# Recognition of a Nocardia DUF6959 Family Protein by an Antibody Fv

The surface covered by this antibody Fv, on a DUF6959 family protein from Nocardia, was mostly helical: a nonpolar patch of aliphatic side chains and a phenylalanine, bordered by aspartates and glutamates. All structures were computed, and every statement about binding came from a prediction, not a measurement.

Target sequence: MKFDAEIIGTEGDYSLVAWEGRRFPGLLVQGDSLSILLDTLEESISELREGNVDDGMFALEAALAAVRSMIGSYERLMAYSGHPLPYAPRGNG

Starting Fv: VH: EVQLQESGPGLAKPSQTLSLTCSVTGSSITKRIWNWIRKFPGNKLEYMGYIDYDGDTYYNPSLKSQISITRDTSKNHYYLQLNSVTTEDTATYYCARMHKLPGFIDVWGTGTTVTVSS VL: DIVLTQSPASLPVSLGQRATISCRASKSLNSAIFNALHWYQQKPGQPPKPLIYLASILASGVPARFSGSGSGTDFTLNIHPVEEEDAATYYCQHAIELPITFGGGTKLEIK

Folding the sequences together gives this model.
């Protein structure tokens, strides 16, 4: 089965995509990007389990920064295209 | 503490093969990504390539027919081989550790200068 | 390859003043997974030292007078107040794709 999808906008390597059956657009993320993110999180856990706190925390911070960048791109693209967010905005931390 | 130290000849002649060793202490080379980077006279940096935690390599296309990066995990060393050098390969050579995400180089070796001349 | 253009190439600054160094990329560096712009400091006779990663996060041991900002194609390193030990060459580096490339460097000089 095929269905149509619309690229609403692109920022860097990220595209905002809409298709039938979804109320809100999604962010298109490449599979190799997801694989690297997984490797980084597994590295963080492994280092922490070995007692290497500094290396574990570095990997965790890197993974968190990657996810924050994805969310940042999503929110900018949603705002530019006039879409309301499907979640409550986060407070400034 | 993670430390990287380059070693090799200070001088090479054109057309020879340049061989450098990076000795790594404080970290296993079966983790992270292990790079070679060089700095030319005039202070330009050039990324040469890596060998990663699984032994897979990447070579800058500008060097692909000349460069080989290998490792010896039992010695915790990795190596650069650069074939058919010219005077344009005169540079300070660095080994360096990189985290795959975010591609940040957190430890550099001290550097070894190689002069290629007749 | 992505070209990183640093400006200025040479930056004389008085002690206590602000130094501002620019790095401009030929392609947007907005990729979270290889994100994306890092800074290094190199003093004469020394290897490069990690300074800032992910555009704005200080590496371990880097004093708070250093800061980084920017996104997309335009990035800035600021040093305020400039101290004598800050005399060095500063390089930006991207990590969005292979090959990794570096900017041409900015030499900070204390006048």
């Amino acid at each position: 089965m095929k269905f149509d999808a619309e690229i609403i906008g692109t920022e860097g390597d990220y595209s905002l995509v809409a298709w039938e059956g979804r109320r809100f657009p999604g962010l298109l993320v490449q599979g190799d990007s997801l694989s690297i993110l997984l490797d980084t999180l597994e590295e963080s856990i492994s280092e922490l389990r070995e007692g290497n706190v500094d290396d574990g925390m570095f990997a965790l911070e890197a993974a968190l920064a990657a996810v924050r960048s994805m969310i940042g791109s999503y929110e900018r693209l949603m705002a530019y295209s006039g879409h309301p967010l499907p979640y409550a905005p986060r407070g400034n931390g | 503490e993670v430390q990287l130290q380059e070693s090799g000849p200070g001088l090479a002649k054109p057309s020879q093969t340049l061989s450098l060793t990076c000795s790594v202490t404080g970290s296993s080379i079966t983790k992270r990504i292990w790079n070679w980077i060089r700095k030319f006279p005039g202070n330009k940096l050039e990324y040469m390539g890596y060998i990663d935690y699984d032994g897979d390599t990447y070579y800058n296309p500008s060097l692909k027919s000349q460069i080989s990066i290998t490792r010896d995990t039992s010695k915790n060393h990795y190596y650069l081989q650069l074939n058919s050098v010219t005077t344009e390969d005169t540079a300070t050579y660095y080994c360096a550790r990189m985290h795959k995400l975010p591609g940040f180089i957190d430890v550099w070796g001290t550097g070894t200068t190689v002069t290629v001349s007749s | 390859d992505i070209v990183l253009t640093q400006s200025p190439a040479s930056l004389p600054v008085s002690l206590g003043q602000r130094a501002t160094i620019s790095c401009r990329a030929s392609k947007s560096l907005n990729s979270a997974i290889f994100n994306a712009l890092h800074w290094y400091q190199q003093k004469p006779g020394q290897p490069p030292k990690p300074l800032i990663y992910l555009a704005s996060i200080l590496a371990s041991g880097v004093p708070a007078r250093f800061s980084g900002s920017g996104s997309g194609t335009d990035f800035t390193l600021n040093i305020h107040p400039v101290e004598e030990e800050d005399a060095a060459t500063y390089y930006c580096q991207h990590a969005i794709e292979l090959p990794i490339t570096f900017g041409g460097g900015t030499k900070l000089e204390i006048k």

Numbering is sequential along each chain and follows no antibody convention. At the start, heavy-chain H99, P102 and F104 and light-chain Y53 gathered around target F58. Heavy-chain L101 and light-chain I33 covered the area around target I36, while heavy-chain K31 and R32 formed salt bridges with the acidic border. Each design was made from, and compared with, the best one so far, called the reference.

## Heavy-chain P102L and light-chain F34W

This pair scored about level with the starting Fv and was not kept. In CDR-H3, leucine preserved proline's contact with target F58 and added A62. In CDR-L1, where phenylalanine had only grazed target I36, tryptophan lay against I36, A62 and A66 and hydrogen-bonded to the A62 backbone. The contacts did not explain why this fuller packing brought no predicted gain.

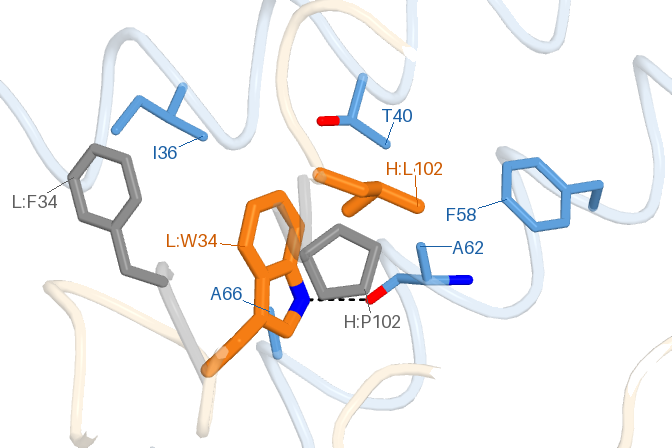
Light-chain F34W and heavy-chain P102L near target I36, F58, A62 and A66, with old side chains gray, new ones orange and target residues blue. Each close-up shows one of several predicted models, with close polar atoms joined by dashes; only those that persist from model to model count as bonds in the text.

## Light-chain I33F and Y53M

These substitutions were predicted to impair binding. Light-chain I33 had nestled among target S33, I36, L37, A66 and M70, and the framework tyrosine had touched target F58 and hydrogen-bonded to E61. The variant could not be placed reliably on the target, so crowding by the new ring and loss of the tyrosine's interactions remained only possible causes.

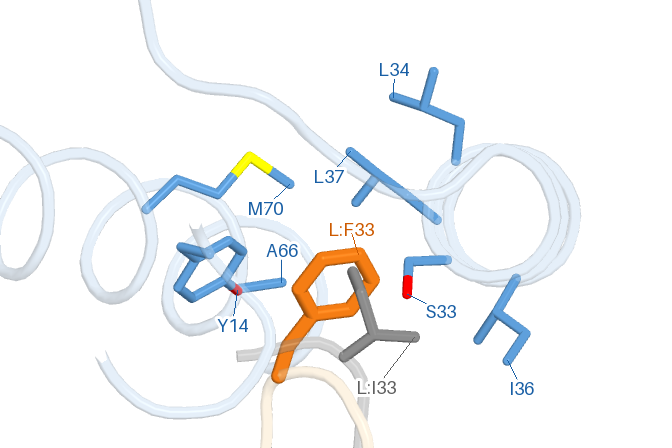
Light-chain I33F among target S33, I36, L37, A66 and M70.

## Heavy-chain P102G and F104L

The changes were predicted to be tolerated, without displacing the reference. Glycine gave up proline's contact with target F58, whereas leucine maintained that of phenylalanine. Heavy-chain L101 gained target F58 and A59, and light-chain F34 gained T40, perhaps offsetting lost salt bridges to target E47 and E50 and a lost hydrogen bond to Y14.

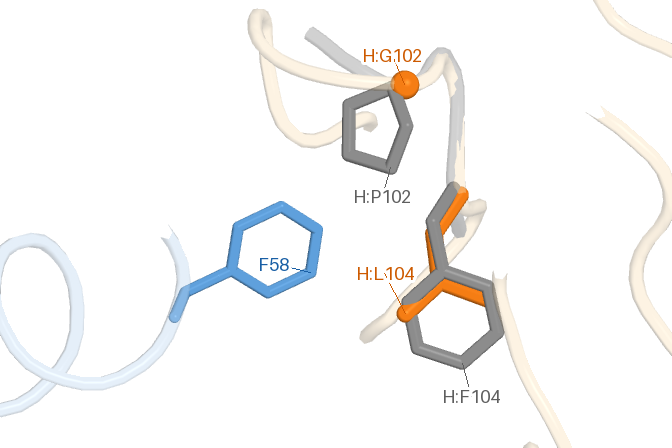
Heavy-chain F104L and P102G beside target F58, with the old binder laid onto the new pose.

## Heavy-chain R97N and H99K

This design underperformed in silico. In the reference, heavy-chain R97 had only brushed target D55, while H99 rested against target F58. No dependable binding mode emerged for the variant. A flexible, charged lysine may have suited the phenyl ring less well than histidine did, although removing the arginine could also have mattered.

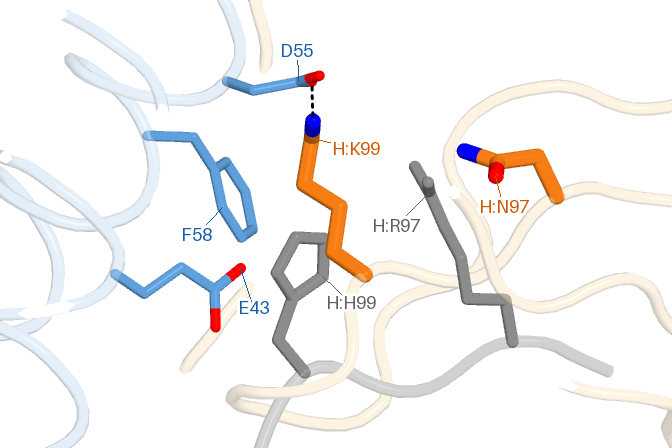
Heavy-chain H99K and R97N near target E43, D55 and F58.

## Heavy-chain L101V and light-chain Y53F

Predicted affinity was lower. The CDR-H3 leucine had covered target I36 and T40, and the tyrosine had engaged target F58 and E61. Valine has less reach and phenylalanine lacks the hydroxyl, so either conservative change might have cost an interaction, but the modelled complex was too uncertain to tell.

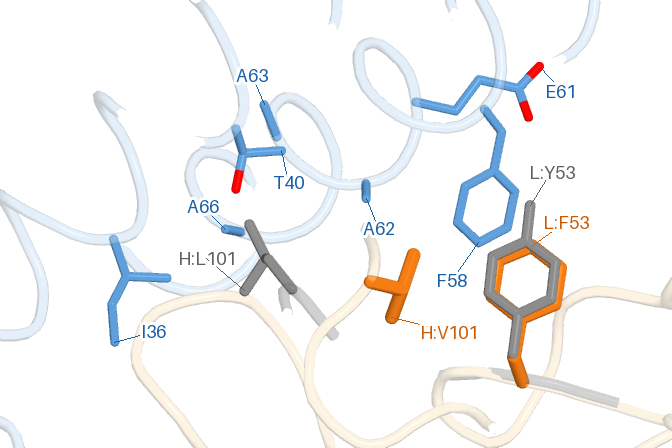
Heavy-chain L101V and light-chain Y53F near target I36, T40, F58 and E61, with the variant laid onto the earlier pose.

## Heavy-chain Y53D and P102F

This design scored above the starting Fv and became the reference. Heavy-chain position 53, in CDR-H2, made no persistent target contact with either side chain. Phenylalanine at 102 extended proline's contact with target F58 to T40 and A62, suggesting that a large nonpolar ring suited the space between the helices, though its effect was not isolated.

The light chain also shifted. Its Y53 hydrogen bond moved from target E61 to the F58 backbone, its I57 reached target A65, and its A32 and I33 released target Y14 and I36, respectively.

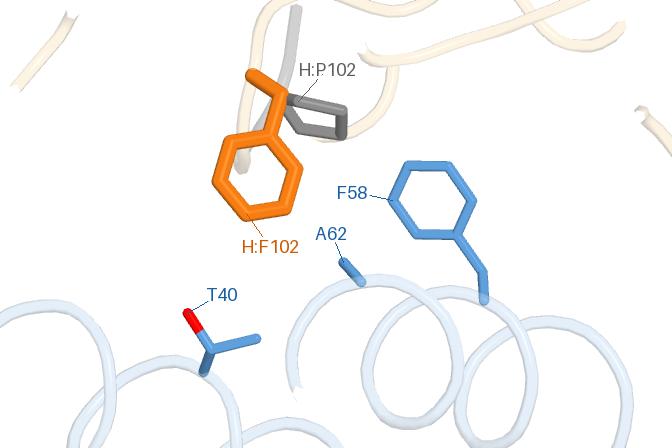
Heavy-chain P102F with target T40, F58 and A62, the old binder laid onto the new pose.

## Heavy-chain K31F and F104E, light-chain A32I and I57M

Together these were predicted to be damaging. Heavy-chain K31 had paired with target E50 and F104 with target F58; light-chain A32 had touched target S33, and I57 target E61 and A65. The variant's placement was unresolved. Putting a carboxylate beside a phenyl ring, on an already acidic surface, was one plausible liability.

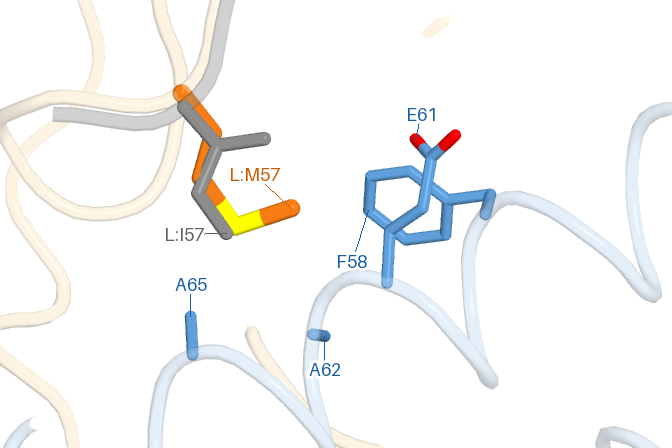
Light-chain I57M near target F58, E61, A62 and A65.

## Heavy-chain F102H and light-chain Y53V

The pair scored below the reference. Both original rings had leaned on target F58, the phenylalanine also reaching T40 and A62. No trustworthy pose was obtained, but the more polar histidine and smaller valine probably offered this patch less nonpolar surface.

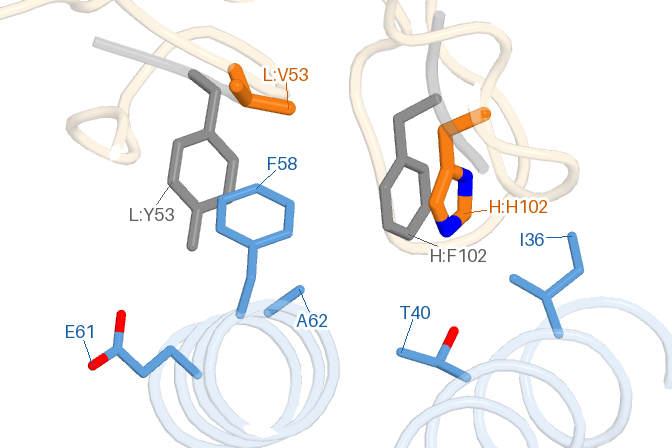
Heavy-chain F102H and light-chain Y53V near target T40, F58, E61 and A62.

## Light-chain A36Y

This single substitution was predicted to improve binding and was carried forward. Neither alanine nor tyrosine at this CDR-L1 position steadily touched the target. Nearby, light-chain A32 gained target D32 and I33 regained target I36, while heavy-chain K31 lost target E50, and L101 and F102 lost target T40. The benefit was presumably indirect, perhaps from the larger side chain repositioning the binding loops.

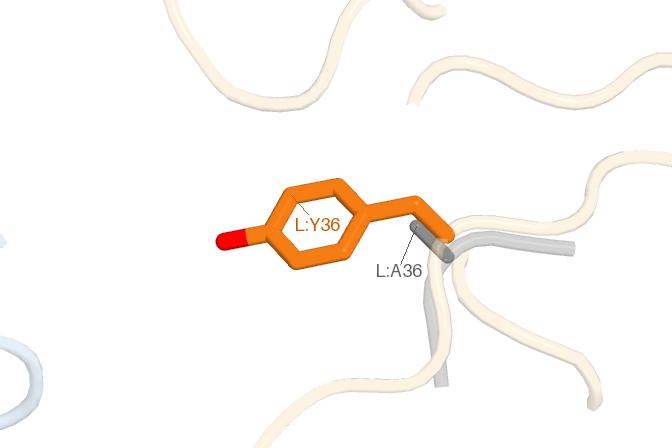
Light-chain A36Y, with no target residue close enough to be drawn.

## Heavy-chain R32H, L101K and G103R, light-chain N30K

The combination underperformed the new reference in silico. Histidine replaced arginine's salt bridge to target D55 with a hydrogen bond and packing. Heavy-chain K101 touched target T40 as well as E43 but formed no salt bridge, and R103 found no steady partner. Light-chain K30 turned a marginal contact with target D13 into an ion pair. Adding positive charge against an acidic target was apparently not sufficient.

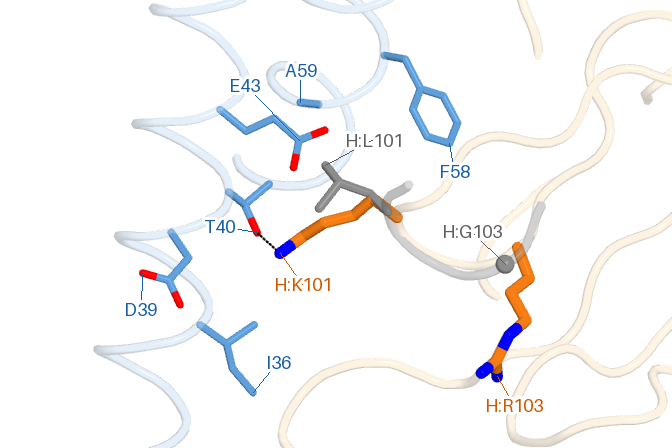
Heavy-chain L101K and G103R near target D39, T40, E43 and F58.

## Heavy-chain R32G and F102A, light-chain N30R and Y36L

Predicted affinity was lower for this set. Glycine abolished the salt bridge to target D55, and alanine held target F58 but lost A62. Light-chain L36, like the tyrosine, made no lasting target contact, and light-chain Y53 lost its hydrogen bond. Light-chain R30 gained a salt bridge to target D13 and a hydrogen bond to Y14, which seemingly could not repay the losses.

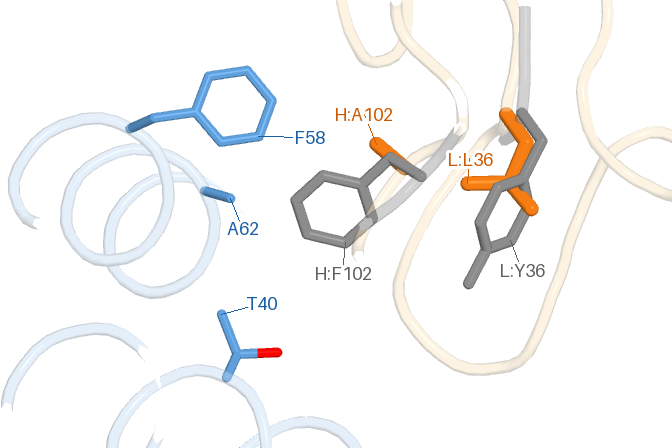
Heavy-chain F102A and light-chain Y36L with target T40, F58 and A62.

## Heavy-chain L101F and F102Y

These neighboring substitutions were predicted to impair binding. Phenylalanine at 101 merely kept leucine's contact with target E43. Tyrosine at 102 stayed on target F58 and hydrogen-bonded to E43, but left A62. Its hydroxyl may have drawn the ring from the nonpolar patch toward the acidic border.

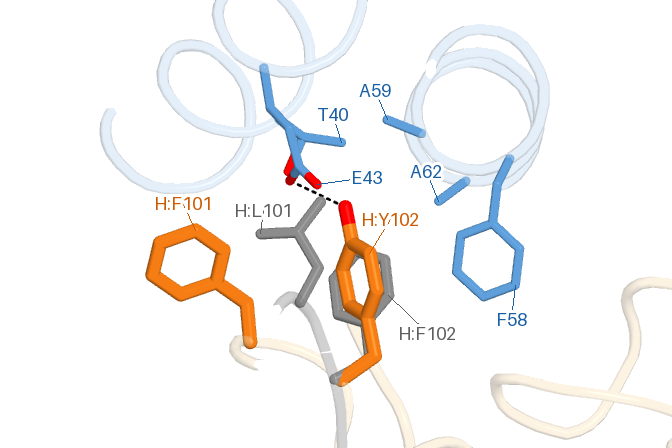
Heavy-chain F102Y and L101F near target E43, F58 and A62.

## Heavy-chain F104Y and light-chain N30D

This design scored below the reference. Tyrosine still met target F58, but heavy-chain H99 left F58 for a hydrogen bond to target E43, heavy-chain F102 traded target A62 for T40, and light-chain I57 lost target A65. Aspartate lost asparagine's faint contact with target D13. Either disturbed packing or charge repulsion could have been responsible.

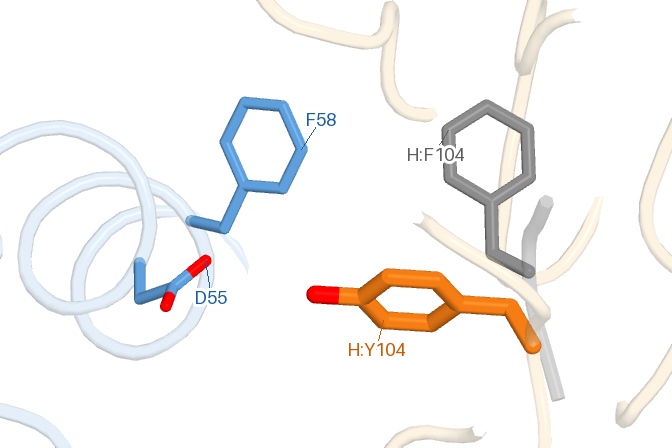
Heavy-chain F104Y beside target D55 and F58.

## Heavy-chain R32H, L101M and D106F, light-chain I100L

This set was predicted to be advantageous, and the design became the reference. Heavy-chain D106 had held a negative charge close to target D55; phenylalanine removed it and joined the rings around target F58. Methionine spread across target D39, T40 and E43, where leucine had met only E43. Histidine settled against target N52, and the salt bridge to D55 passed from heavy-chain R32 to R97. Heavy-chain H99 also gained a hydrogen bond to the target D55 backbone. Light-chain position 100 remained without steady contact.

Relieved repulsion and broader packing were likely contributors, but no substitution could be credited alone.

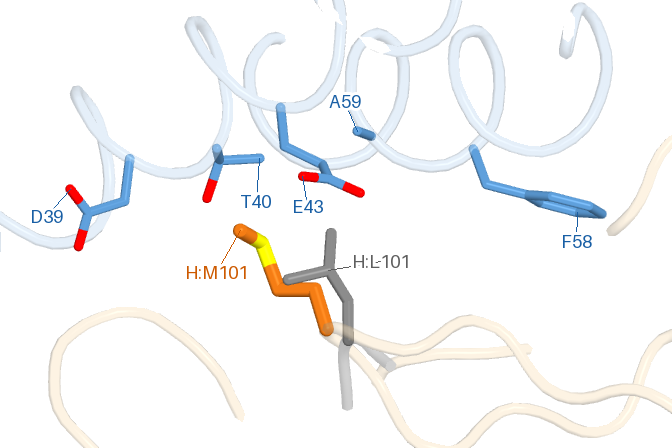
Heavy-chain L101M near target D39, T40 and E43.

## Heavy-chain K31Y and K100V

Predicted affinity was essentially unchanged, and the reference stood. Tyrosine lost lysine's glancing contacts with target E50 and N52. Valine gave up a salt bridge to target E47 and only skimmed E43 and E47. A new hydrogen bond from heavy-chain H32 to target E47 may have compensated.

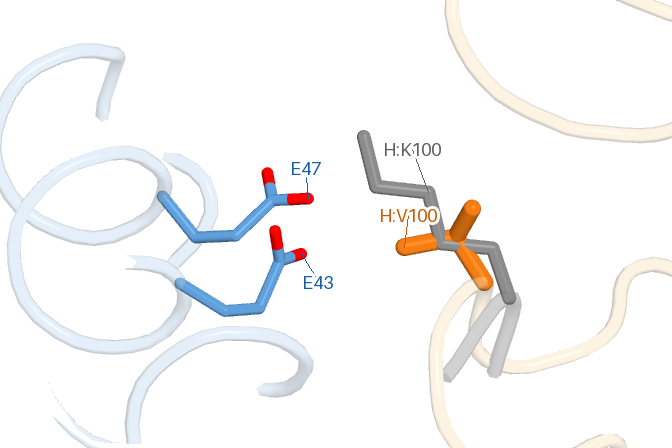
Heavy-chain K100V beside target E43 and E47.

## Light-chain L98V

This substitution scored on a par with the reference and was not adopted. Neither side chain at this CDR-L3 position made steady contact with the target, consistent with a neutral change.

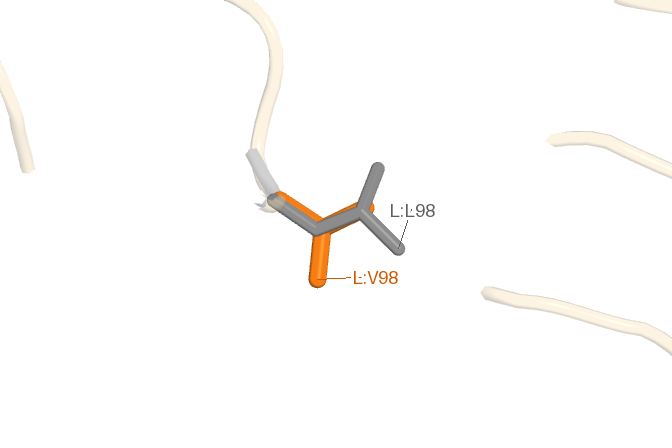
Light-chain L98V, with no target residue near enough to be shown.

## The resulting Fv

The best design carried heavy-chain R32H, Y53D, L101M, P102F and D106F with light-chain A36Y and I100L. It scored far above the starting Fv, and its interface was predicted with confidence.

Final Fv: VH: EVQLQESGPGLAKPSQTLSLTCSVTGSSITKHIWNWIRKFPGNKLEYMGYIDDDGDTYYNPSLKSQISITRDTSKNHYYLQLNSVTTEDTATYYCARMHKMFGFIFVWGTGTTVTVSS VL: DIVLTQSPASLPVSLGQRATISCRASKSLNSAIFNYLHWYQQKPGQPPKPLIYLASILASGVPARFSGSGSGTDFTLNIHPVEEEDAATYYCQHAIELPLTFGGGTKLEIK

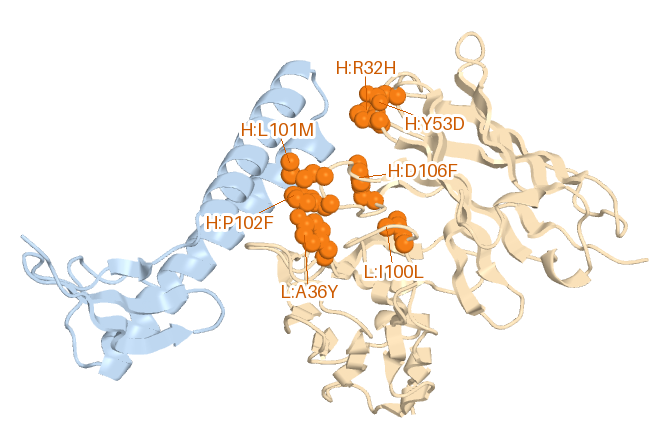
The whole final complex, with the target pale blue, the binder pale orange and side chains that differ from the start as orange spheres.

## What the target wanted from a binder

The predictions favored an aromatic enclosure for target F58, built from heavy-chain H99, F102, F104 and F106 and light-chain Y53. Phenylalanine at heavy-chain 102 also covered target A59 and A62, while leucine at 104 was tolerated in one pairing. Nonpolar side chains covered the adjoining helical surface: light-chain I33 and F34 around target I36, light-chain I57 near target A65, and a flexible heavy-chain M101 along target D39, T40 and E43. Tyrosine at light-chain 36, the only gain isolated by a single substitution, appeared to help from behind the interface.

At the acidic border, the favored design paired heavy-chain R97 and K100 with target D55 and E47, although the latter bridge seemed dispensable. Extra ion pairs to target D13 did not rescue designs altered elsewhere.

The predictions disfavored designs that replaced light-chain I33 or Y53 or heavy-chain R97 and H99, exchanged heavy-chain F102 for histidine, alanine or tyrosine, or made F104 more polar. They also suggested keeping carboxylates away from target D55 and F58. Each of these cautions rested on combined substitutions, so none established the cost of a single change.